The target is a TIGR02646 family protein from Roseburia.

Target sequence: MIYIQKDKEPDEIVSWKKKFKNKNKRKPCYEDIKSKPEKQQLKEALLHEQKYLCCYCCNRISDDSSHIEHFVPQSKDSGLSLEYSNLHASCQGENGDMKHCGHAKGNDYDKALLISPLDKNCEKRFAYSVNGKIEPSDLSDQGAEYTIKLLALNDERLKKAREEAMWTAGVFYAQGEKERETLIKQYSNPADGKRVPFCNAILYQLRKDQESAGSK

Starting minibinder sequence: MTREQKERNLRFSLAFLKKLFREGAISPEEYYELLQILRGVIYRSDMPDDLKDQVDQALEDFEREYM

This is the structural model for those sequences.
């Protein structure tokens, strides 16, 4: 999970909502936009602000490989179904009965426990092992434990993908402090509007080594 | 990331693991586990045969001496 800084809601979506409310005398919900051209504009805005990474696992996503994810499920609060801050893009994380990310979450939601990608501190709550396993940074962090289990973030496909991302990025061999700082900047920022898949796991390892190198 | 960059990073990772083990910075159990992980990554990442042979040789050398 990586912190998502929400962009301004697209003017096209704001205008569509105003027109809908004026015509229909009610606030629109997701079902009202679901079959409209404006849904694709909404989805593209979410993809763009997320740098084409899944809001939960940080794998590569595109229009064809993602869905609009309601952080607070529609079944739990229908009033949030088109609130821009409640909407993200999630991967299709599905292989038969094995699901992860948005599809694993479904309608399950614990307001007190589920970690939001809108929390500036969300990245610090997770740790990554050399084999790609994700764990709470603090073993007593019930929110991190709940979030990992609900989203199935230790799905074997995700573990293997994080493992490959970290090892091929070369984060497990000695690097000079200057090279490490350069790599942290590189993985923290988009290139051509996209961040590297699983850059959260890569950055965790780089930042962990930076802290160790500083304590001599 | 290019295939060439991935290859360079995996070669350095293998060399670094061998160095850590030789220097006693990691246990035999840790070294063996990390070699198996690295072998899996090398084979899944479509790396050159000589790199595959190098990681396989490192595992064979370990198994012969410590197992």
């Amino acid at each position: 999970m990586i912190y998502i800084q929400k962009d301004k809601e697209p003017d096209e979506i704001v205008s569509w909502k105003k027109k809908f409310k004026n015509k229909n005398k009610r606030k629109p919900c997701y079902e009202d936009i679901k079959s409209k051209p404006e849904k694709q504009q909404l989805k593209e805005a979410l993809l763009h602000e997320q740098k084409y990474l899944c809001c939960y696992c940080c794998n590569r996503i595109s229009d064809d490989s993602s869905h609009i994810e309601h952080f607070v499920p529609q079944s739990k609060d229908s009033g949030l179904s088109l609130e821009y801050s409640n909407l993200h893009a999630s991967c299709q994380g599905e292989n038969g009965d094995m699901k992860h990310c948005g599809h694993a979450k479904g309608n399950d939601y614990d307001k007190a426990l589920l970690i939001s990608p809108l929390d500036k501190n969300c990245e610090k709550r997770f740790a990554y092992s050399v084999n790609g396993k994700i764990e709470p940074s603090d073993l007593s962090d019930q929110g991190a434990e709940y979030t990992i289990k609900l989203l199935a973030l230790n799905d074997e496909r995700l573990k293997k993908a994080r493992e490959e991302a970290m090892w091929t990025a070369g984060v497990f061999y000695a690097q000079g402090e200057k090279e490490r700082e350069t790599l942290i900047k590189q993985y923290s920022n988009p290139a051509d509007g996209k961040r590297v898949p699983f850059c959260n796991a890569i950055l965790y390892q780089l930042r962990k080594d930076q802290e160790s190198a500083g304590s001599k | 990331m290019t295939r060439e960059q991935k290859e360079r990073n995996l070669r350095f990772s293998l060399a670094f693991l061998k160095k850590l083990f030789r220097e006693g910075a990691i246990s035999p159990e840790e070294y063996y586990e990390l070699l198996q992980i690295l072998r899996g990554v090398i084979y899944r990442s479509d790396m050159p045969d000589d790199l595959k042979d190098q990681v396989d040789q490192a595992l064979e050398d370990f198994e012969r001496e410590y197992m």

All structures and effects described here are computational predictions, not measurements, and real binding may differ.

## Variant 1: I37A+E60A+M67L

Predicted affinity following I37A+E60A+M67L turns out much lower than for the baseline, the best design so far and here the starting sequence. In the binder's second helix, I37 rests against the target's N131, E163 and W167, whereas alanine reaches only W167. The binder's L17 also loses W167, while its F16 gains the target's Q175. Positions 60 and 67 make no lasting target contact, but may still matter to the fold. The baseline stays.

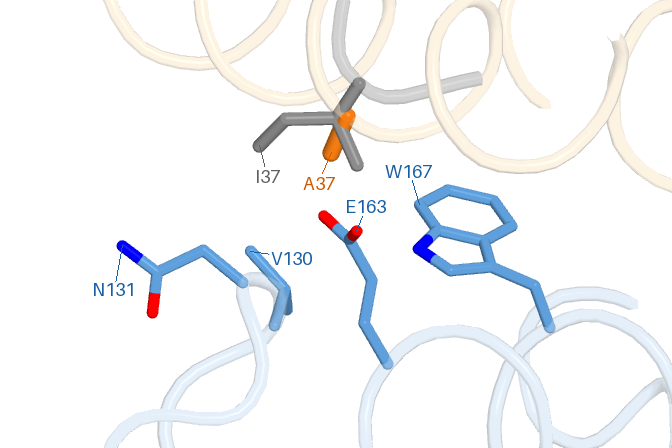
I37A beside target residues V130, N131, E163 and W167, with the old side chain gray, the new one orange and the target's residues blue. Only one of the repeated predictions is pictured each time, with dashes for its possible hydrogen bonds; the discussion ignores those that don't recur across predictions.

## Variant 2: L38F+R44A

The L38F+R44A variant is thought to leave the binder far less able to bind, and no reliable complex emerges. In the baseline's second helix, L38 lies against the target's W167, and R44 forms a salt bridge with the target's E163. Alanine cannot make that ion pair, and phenylalanine may crowd the tryptophan. Neither mutation is kept.

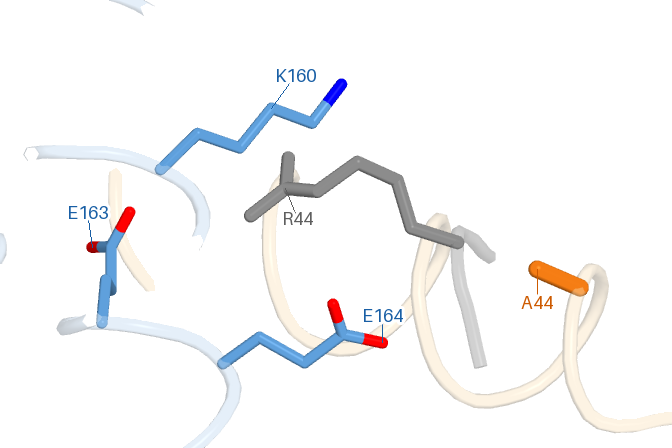
R44A near target residues K160, E163 and E164.

## Variant 3: N9E+L17M+L34A

The model suggests that N9E+L17M+L34A greatly loosens binding, leaving the binder's placement uncertain. In the first helix, N9 normally hydrogen bonds to the target's Y173 and to the backbone of T168 and A169. A charged glutamate cannot donate hydrogen bonds as that amide does. The binder's L17 and L34 both touch the target's W167, so its nonpolar cover may suffer too. All three mutations are dropped.

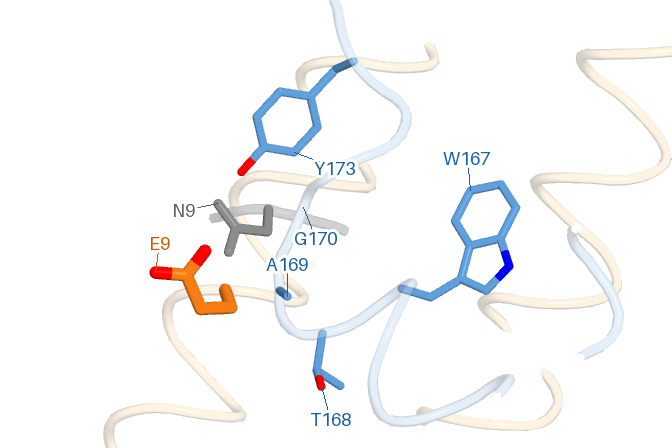
N9E among target residues W167, T168, A169, G170 and Y173.

## Variant 4: L10A+L38A+R44K

If L10A+L38A+R44K is introduced, binding is expected to weaken sharply, and the model finds no dependable arrangement. The binder's L10 and L38 both meet the target's W167, with L10 also touching T168, so two alanines probably leave hollows there. Lysine retains the charge of R44, and its own effect cannot be separated. The baseline is unchanged.

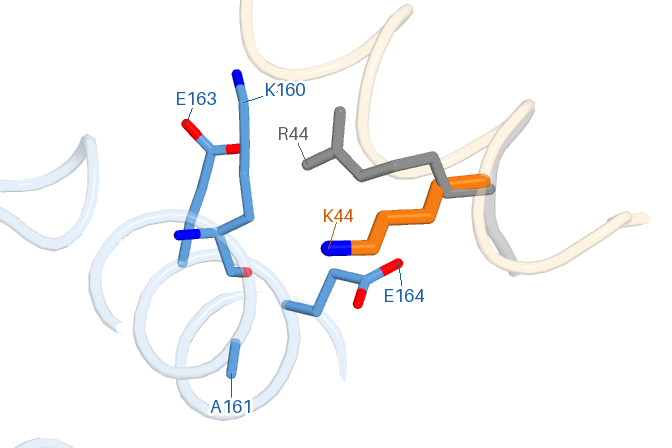
R44K, overlaid on the earlier design's pose, near target residues K160, A161, E163 and E164.

## Variant 5: K6S+V41N

Computed affinity following K6S+V41N falls steeply, with no well-defined docking. The binder's K6 leans on the target's T168, which a short serine may not reach. Its V41 sits against the target's E163, E164 and W167, where asparagine would plausibly bury a polar amide without good partners. Both mutations are set aside.

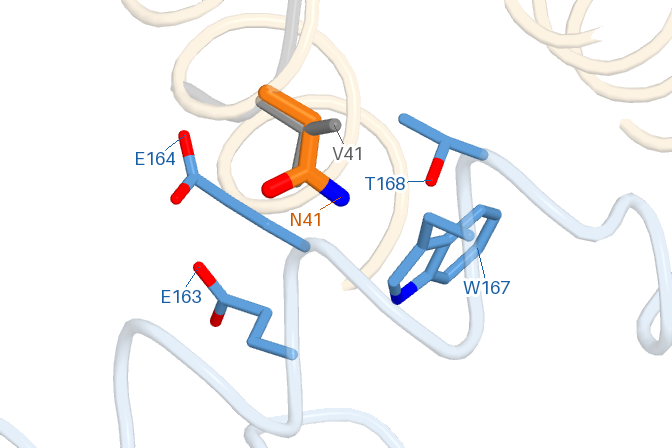
V41N, overlaid on the earlier design's pose, beside target residues E163, E164, W167 and T168.

## Variant 6: F12M+L17V

The F12M+L17V variant is predicted to leave the binder better able to bind. Both first-helix positions keep their target partners, Y173 for M12 and W167 for V17. Elsewhere, the binder's N9, F16 and I37 gain contact with the target's T168, Q175 and V130, respectively. Slimmer nonpolar side chains may let the helices settle closer, although neither mutation can be credited alone. This variant becomes the baseline.

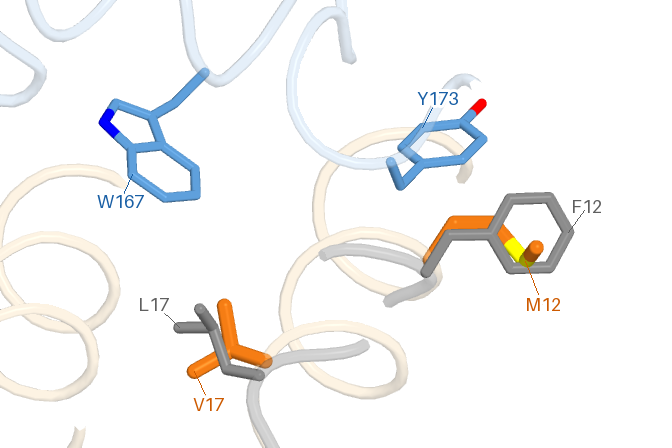
L17V and F12M with target residues W167 and Y173.

## Variant 7: M12T+S13Y+L34F

The modeled complex suggests that M12T+S13Y+L34F loosens binding considerably. The binder's T12 and F34 keep their old partners, and Y13 extends from the target's W167 to F172 and Y173, hydrogen bonding to the F172 backbone. However, the binder's N9 loses its side-on contacts with the target's T168 and A169 and its hydrogen bond to A169. The added bulk may displace the first helix. The mutations are discarded.

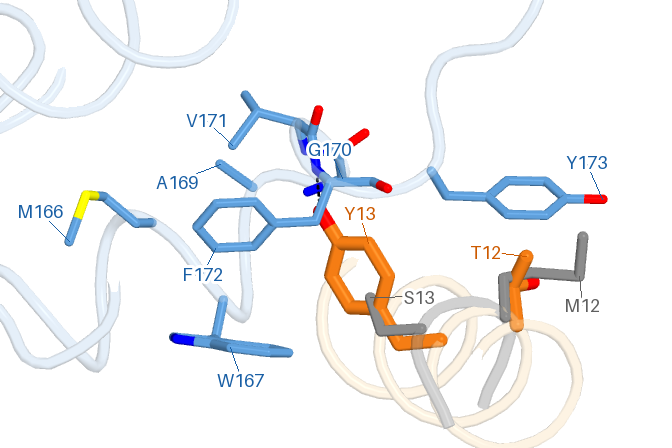
S13Y and M12T beside target residues W167, F172 and Y173 and their neighbors.

## Variant 8: M12V+S13G+L34E

With M12V+S13G+L34E, binding is expected to weaken greatly. The binder's V12 and G13 only graze the target's Y173, and position 13 leaves W167. The binder's N9 also loses Y173, and its F16 loses F172. Glycine may destabilize the helix, while E34 puts a charge against the target's W167 in place of a nonpolar leucine. The baseline holds.

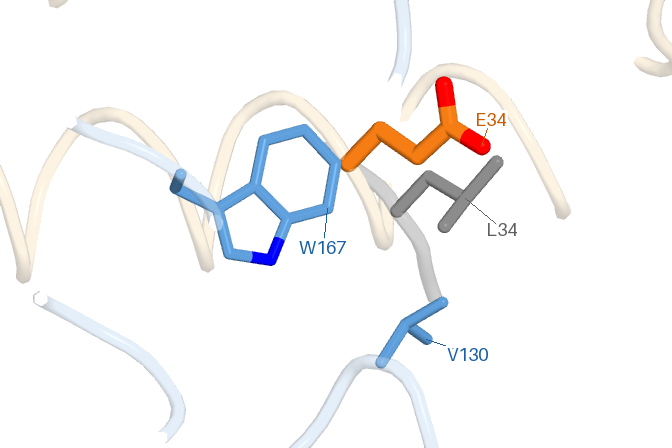
L34E beside target residues V130 and W167.

## Variant 9: L38A+V41A

Modeled affinity following L38A+V41A turns out far lower, and the binder has no trustworthy position on the target. These residues lie about a turn apart in the second helix, both against the target's W167. Trimming them together probably removes much of the surface that buries its indole ring. Both original residues stay.

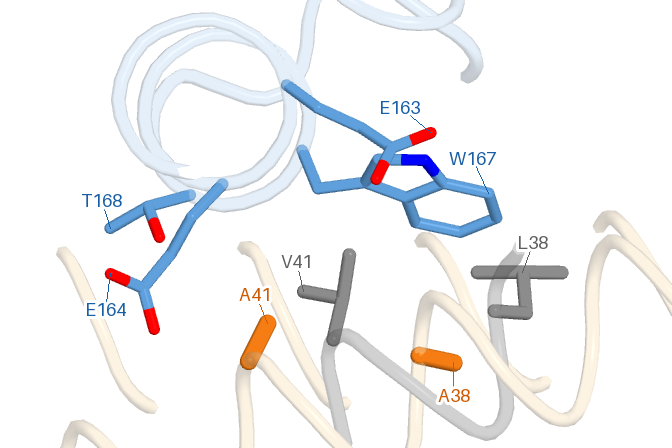
V41A and L38A near target residues E163, E164, W167 and T168.

## Variant 10: L34M+I37A+S45L

The L34M+I37A+S45L variant is thought to bind the target more tightly. The binder's M34 keeps the target's W167 and adds V130, which position 37 gives up along with N131. L45 replaces serine's hydrogen bond to the target's E164 with nonpolar contact. The binder's R44 now rests against the target's K160, while N9 loses its hydrogen bond to the target's A169 and F16 loses Q175.

I37A also appears in the unfavorable first variant, so its value may depend on its neighbors: here, flexible methionine could fill some of the vacated space. All three mutations enter the baseline.

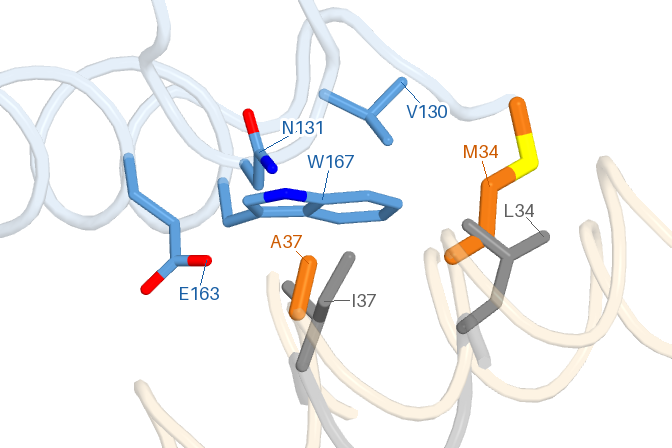
I37A and L34M with target residues V130, N131, E163 and W167.

## Variant 11: M1K+A37Y+L45M

The model suggests that M1K+A37Y+L45M loosens binding markedly. At the binder's N-terminus, lysine merely brushes the target's T168 and A169, where methionine lay steadily. Y37 reaches the target's V130 and N131 but loses E163, and may push the binder's M34 off V130. M45 adds the target's T168, yet the combination is not retained.

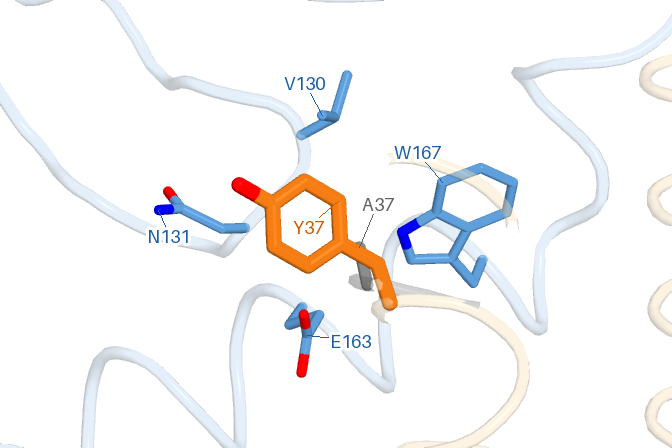
A37Y beside target residues V130, N131, E163 and W167.

## Variant 12: F16V+V17F+A37Y

If F16V+V17F+A37Y is introduced, predicted binding weakens substantially. The binder's V16 loses the target's F172 and A174, although F17 picks up F172. Y37 again takes the target's V130 as M34 loses it, and the binder's L10 and S13 come away from W167. Large rings at 17 and 37 may prop the interface open, despite a new salt bridge from R44 to the target's E164. The baseline remains.

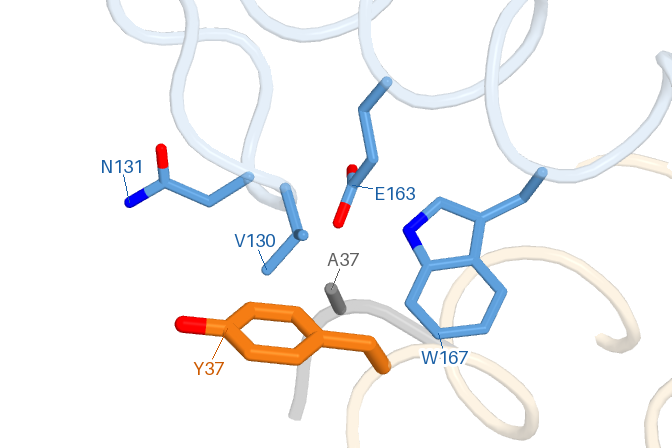
A37Y in this variant, with target residues V130, N131, E163 and W167.

## Variant 13: M1L+M12K+R44Y

Predicted affinity following M1L+M12K+R44Y is much lower. The binder's L1 only skims the target's T168 and A169, and K12 keeps Y173 but brings a charge beside its ring. Y44 lies against the target's K160 and E164 without replacing the salt bridge to E163, a plausible part of the cost. None is carried forward.

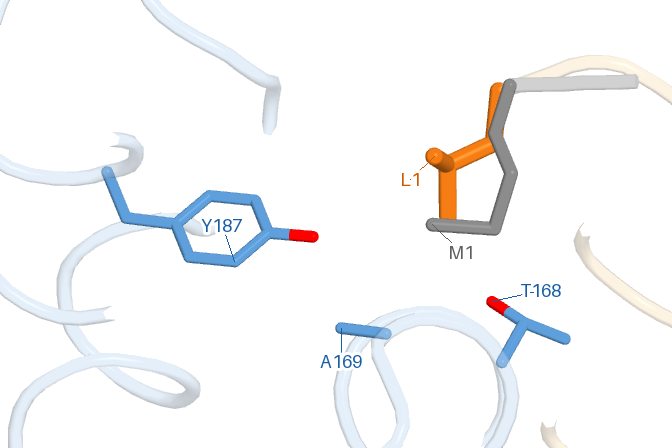
M1L near target residues T168, A169 and Y187.

## Variant 14: K6Q+S13A+A37N

The K6Q+S13A+A37N variant is expected to be far less able to bind. The binder's Q6 and A13 retain the target's T168 and W167, while N37 exchanges E163 for N131. The binder's L45 loses the target's E164, which now pairs with R44. A polar amide beside W167 may be unfavorable, but these modest shifts do not clearly explain so large a drop. The baseline stands.

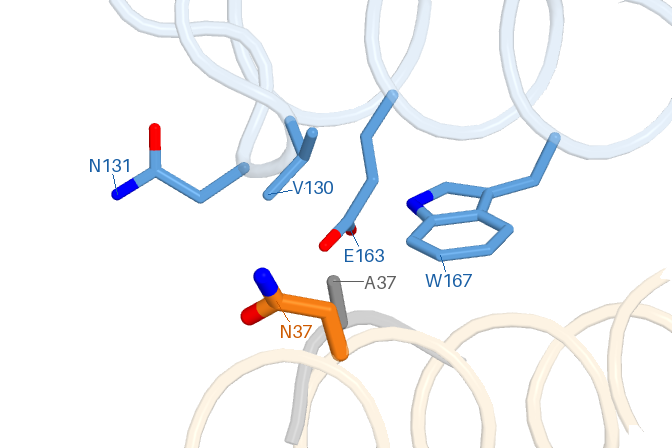
A37N among target residues V130, N131, E163 and W167.

## Variant 15: M1Y+K6A

The modeled complex suggests that M1Y+K6A loosens binding, though less drastically. The binder's Y1 hydrogen bonds to the target's T168 but loses A169, and A6 still touches T168 with a smaller surface. Again, the target's E164 pairs with R44 and loses L45. The new polar contacts apparently do not make up for the lost packing, and the mutations are dropped.

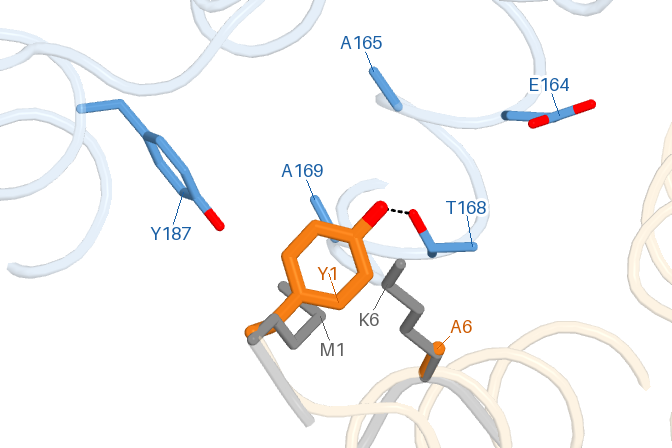
M1Y and K6A near target residues E164, A165, T168, A169 and Y187.

## Variant 16: V17I+L45F

With V17I+L45F, binding is predicted to stay about the same. The binder's I17 has only a faint contact with the target's W167, while F45 keeps E164 and adds T168. R44 gains a salt bridge to the target's E164. These changes may offset each other or simply matter little, and the baseline is retained.

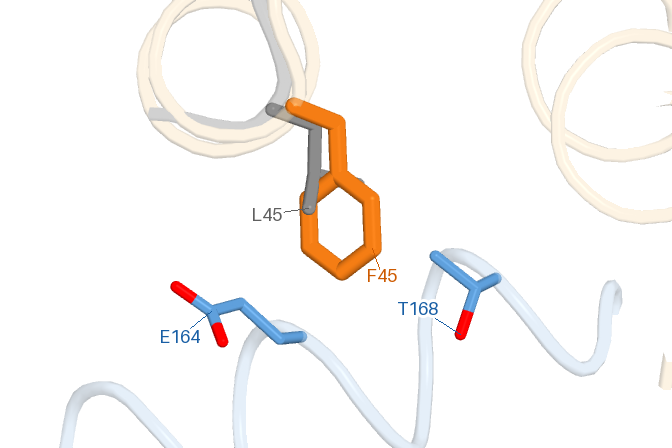
L45F beside target residues E164 and T168.

## The resulting design

The best design is variant 10, carrying F12M+L17V+L34M+I37A+S45L. Its interface is modeled with confidence, and it is predicted to bind far better than the starting design.

Final sequence: MTREQKERNLRMSLAFVKKLFREGAISPEEYYEMLQALRGVIYRLDMPDDLKDQVDQALEDFEREYM

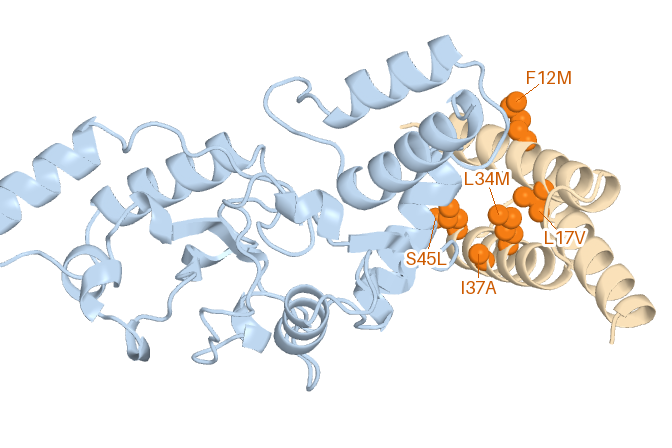
The final complex, with the target pale blue, the binder pale orange and the side chains that differ from the start as orange spheres.

## What the predictions favor

The predictions favor two helices enclosing the target's W167 with mostly aliphatic side chains: the binder's L10, V17, M34, A37, L38 and V41, together with a small S13. Variants that trim L38 and V41, add rings at 13, 17, 34, 37 or 38, or put polar groups at 34, 37 or 41 all fare poorly. Because mutations always come in combination, these preferences are inferences.

On one side of this core, the binder's N9 supplies an amide for the target's Y173 and T168 backbone, nonpolar M12 meets Y173, and aromatic F16 covers F172 to A174. The long side chains of the binder's M1 and K6 lie along the target's T168. On the other side, the predictions favor arginine at 44 for the target's E163 and a sizable nonpolar residue at 45 against E164. An extra hydrogen bond or salt bridge is best not bought at the cost of this close fit.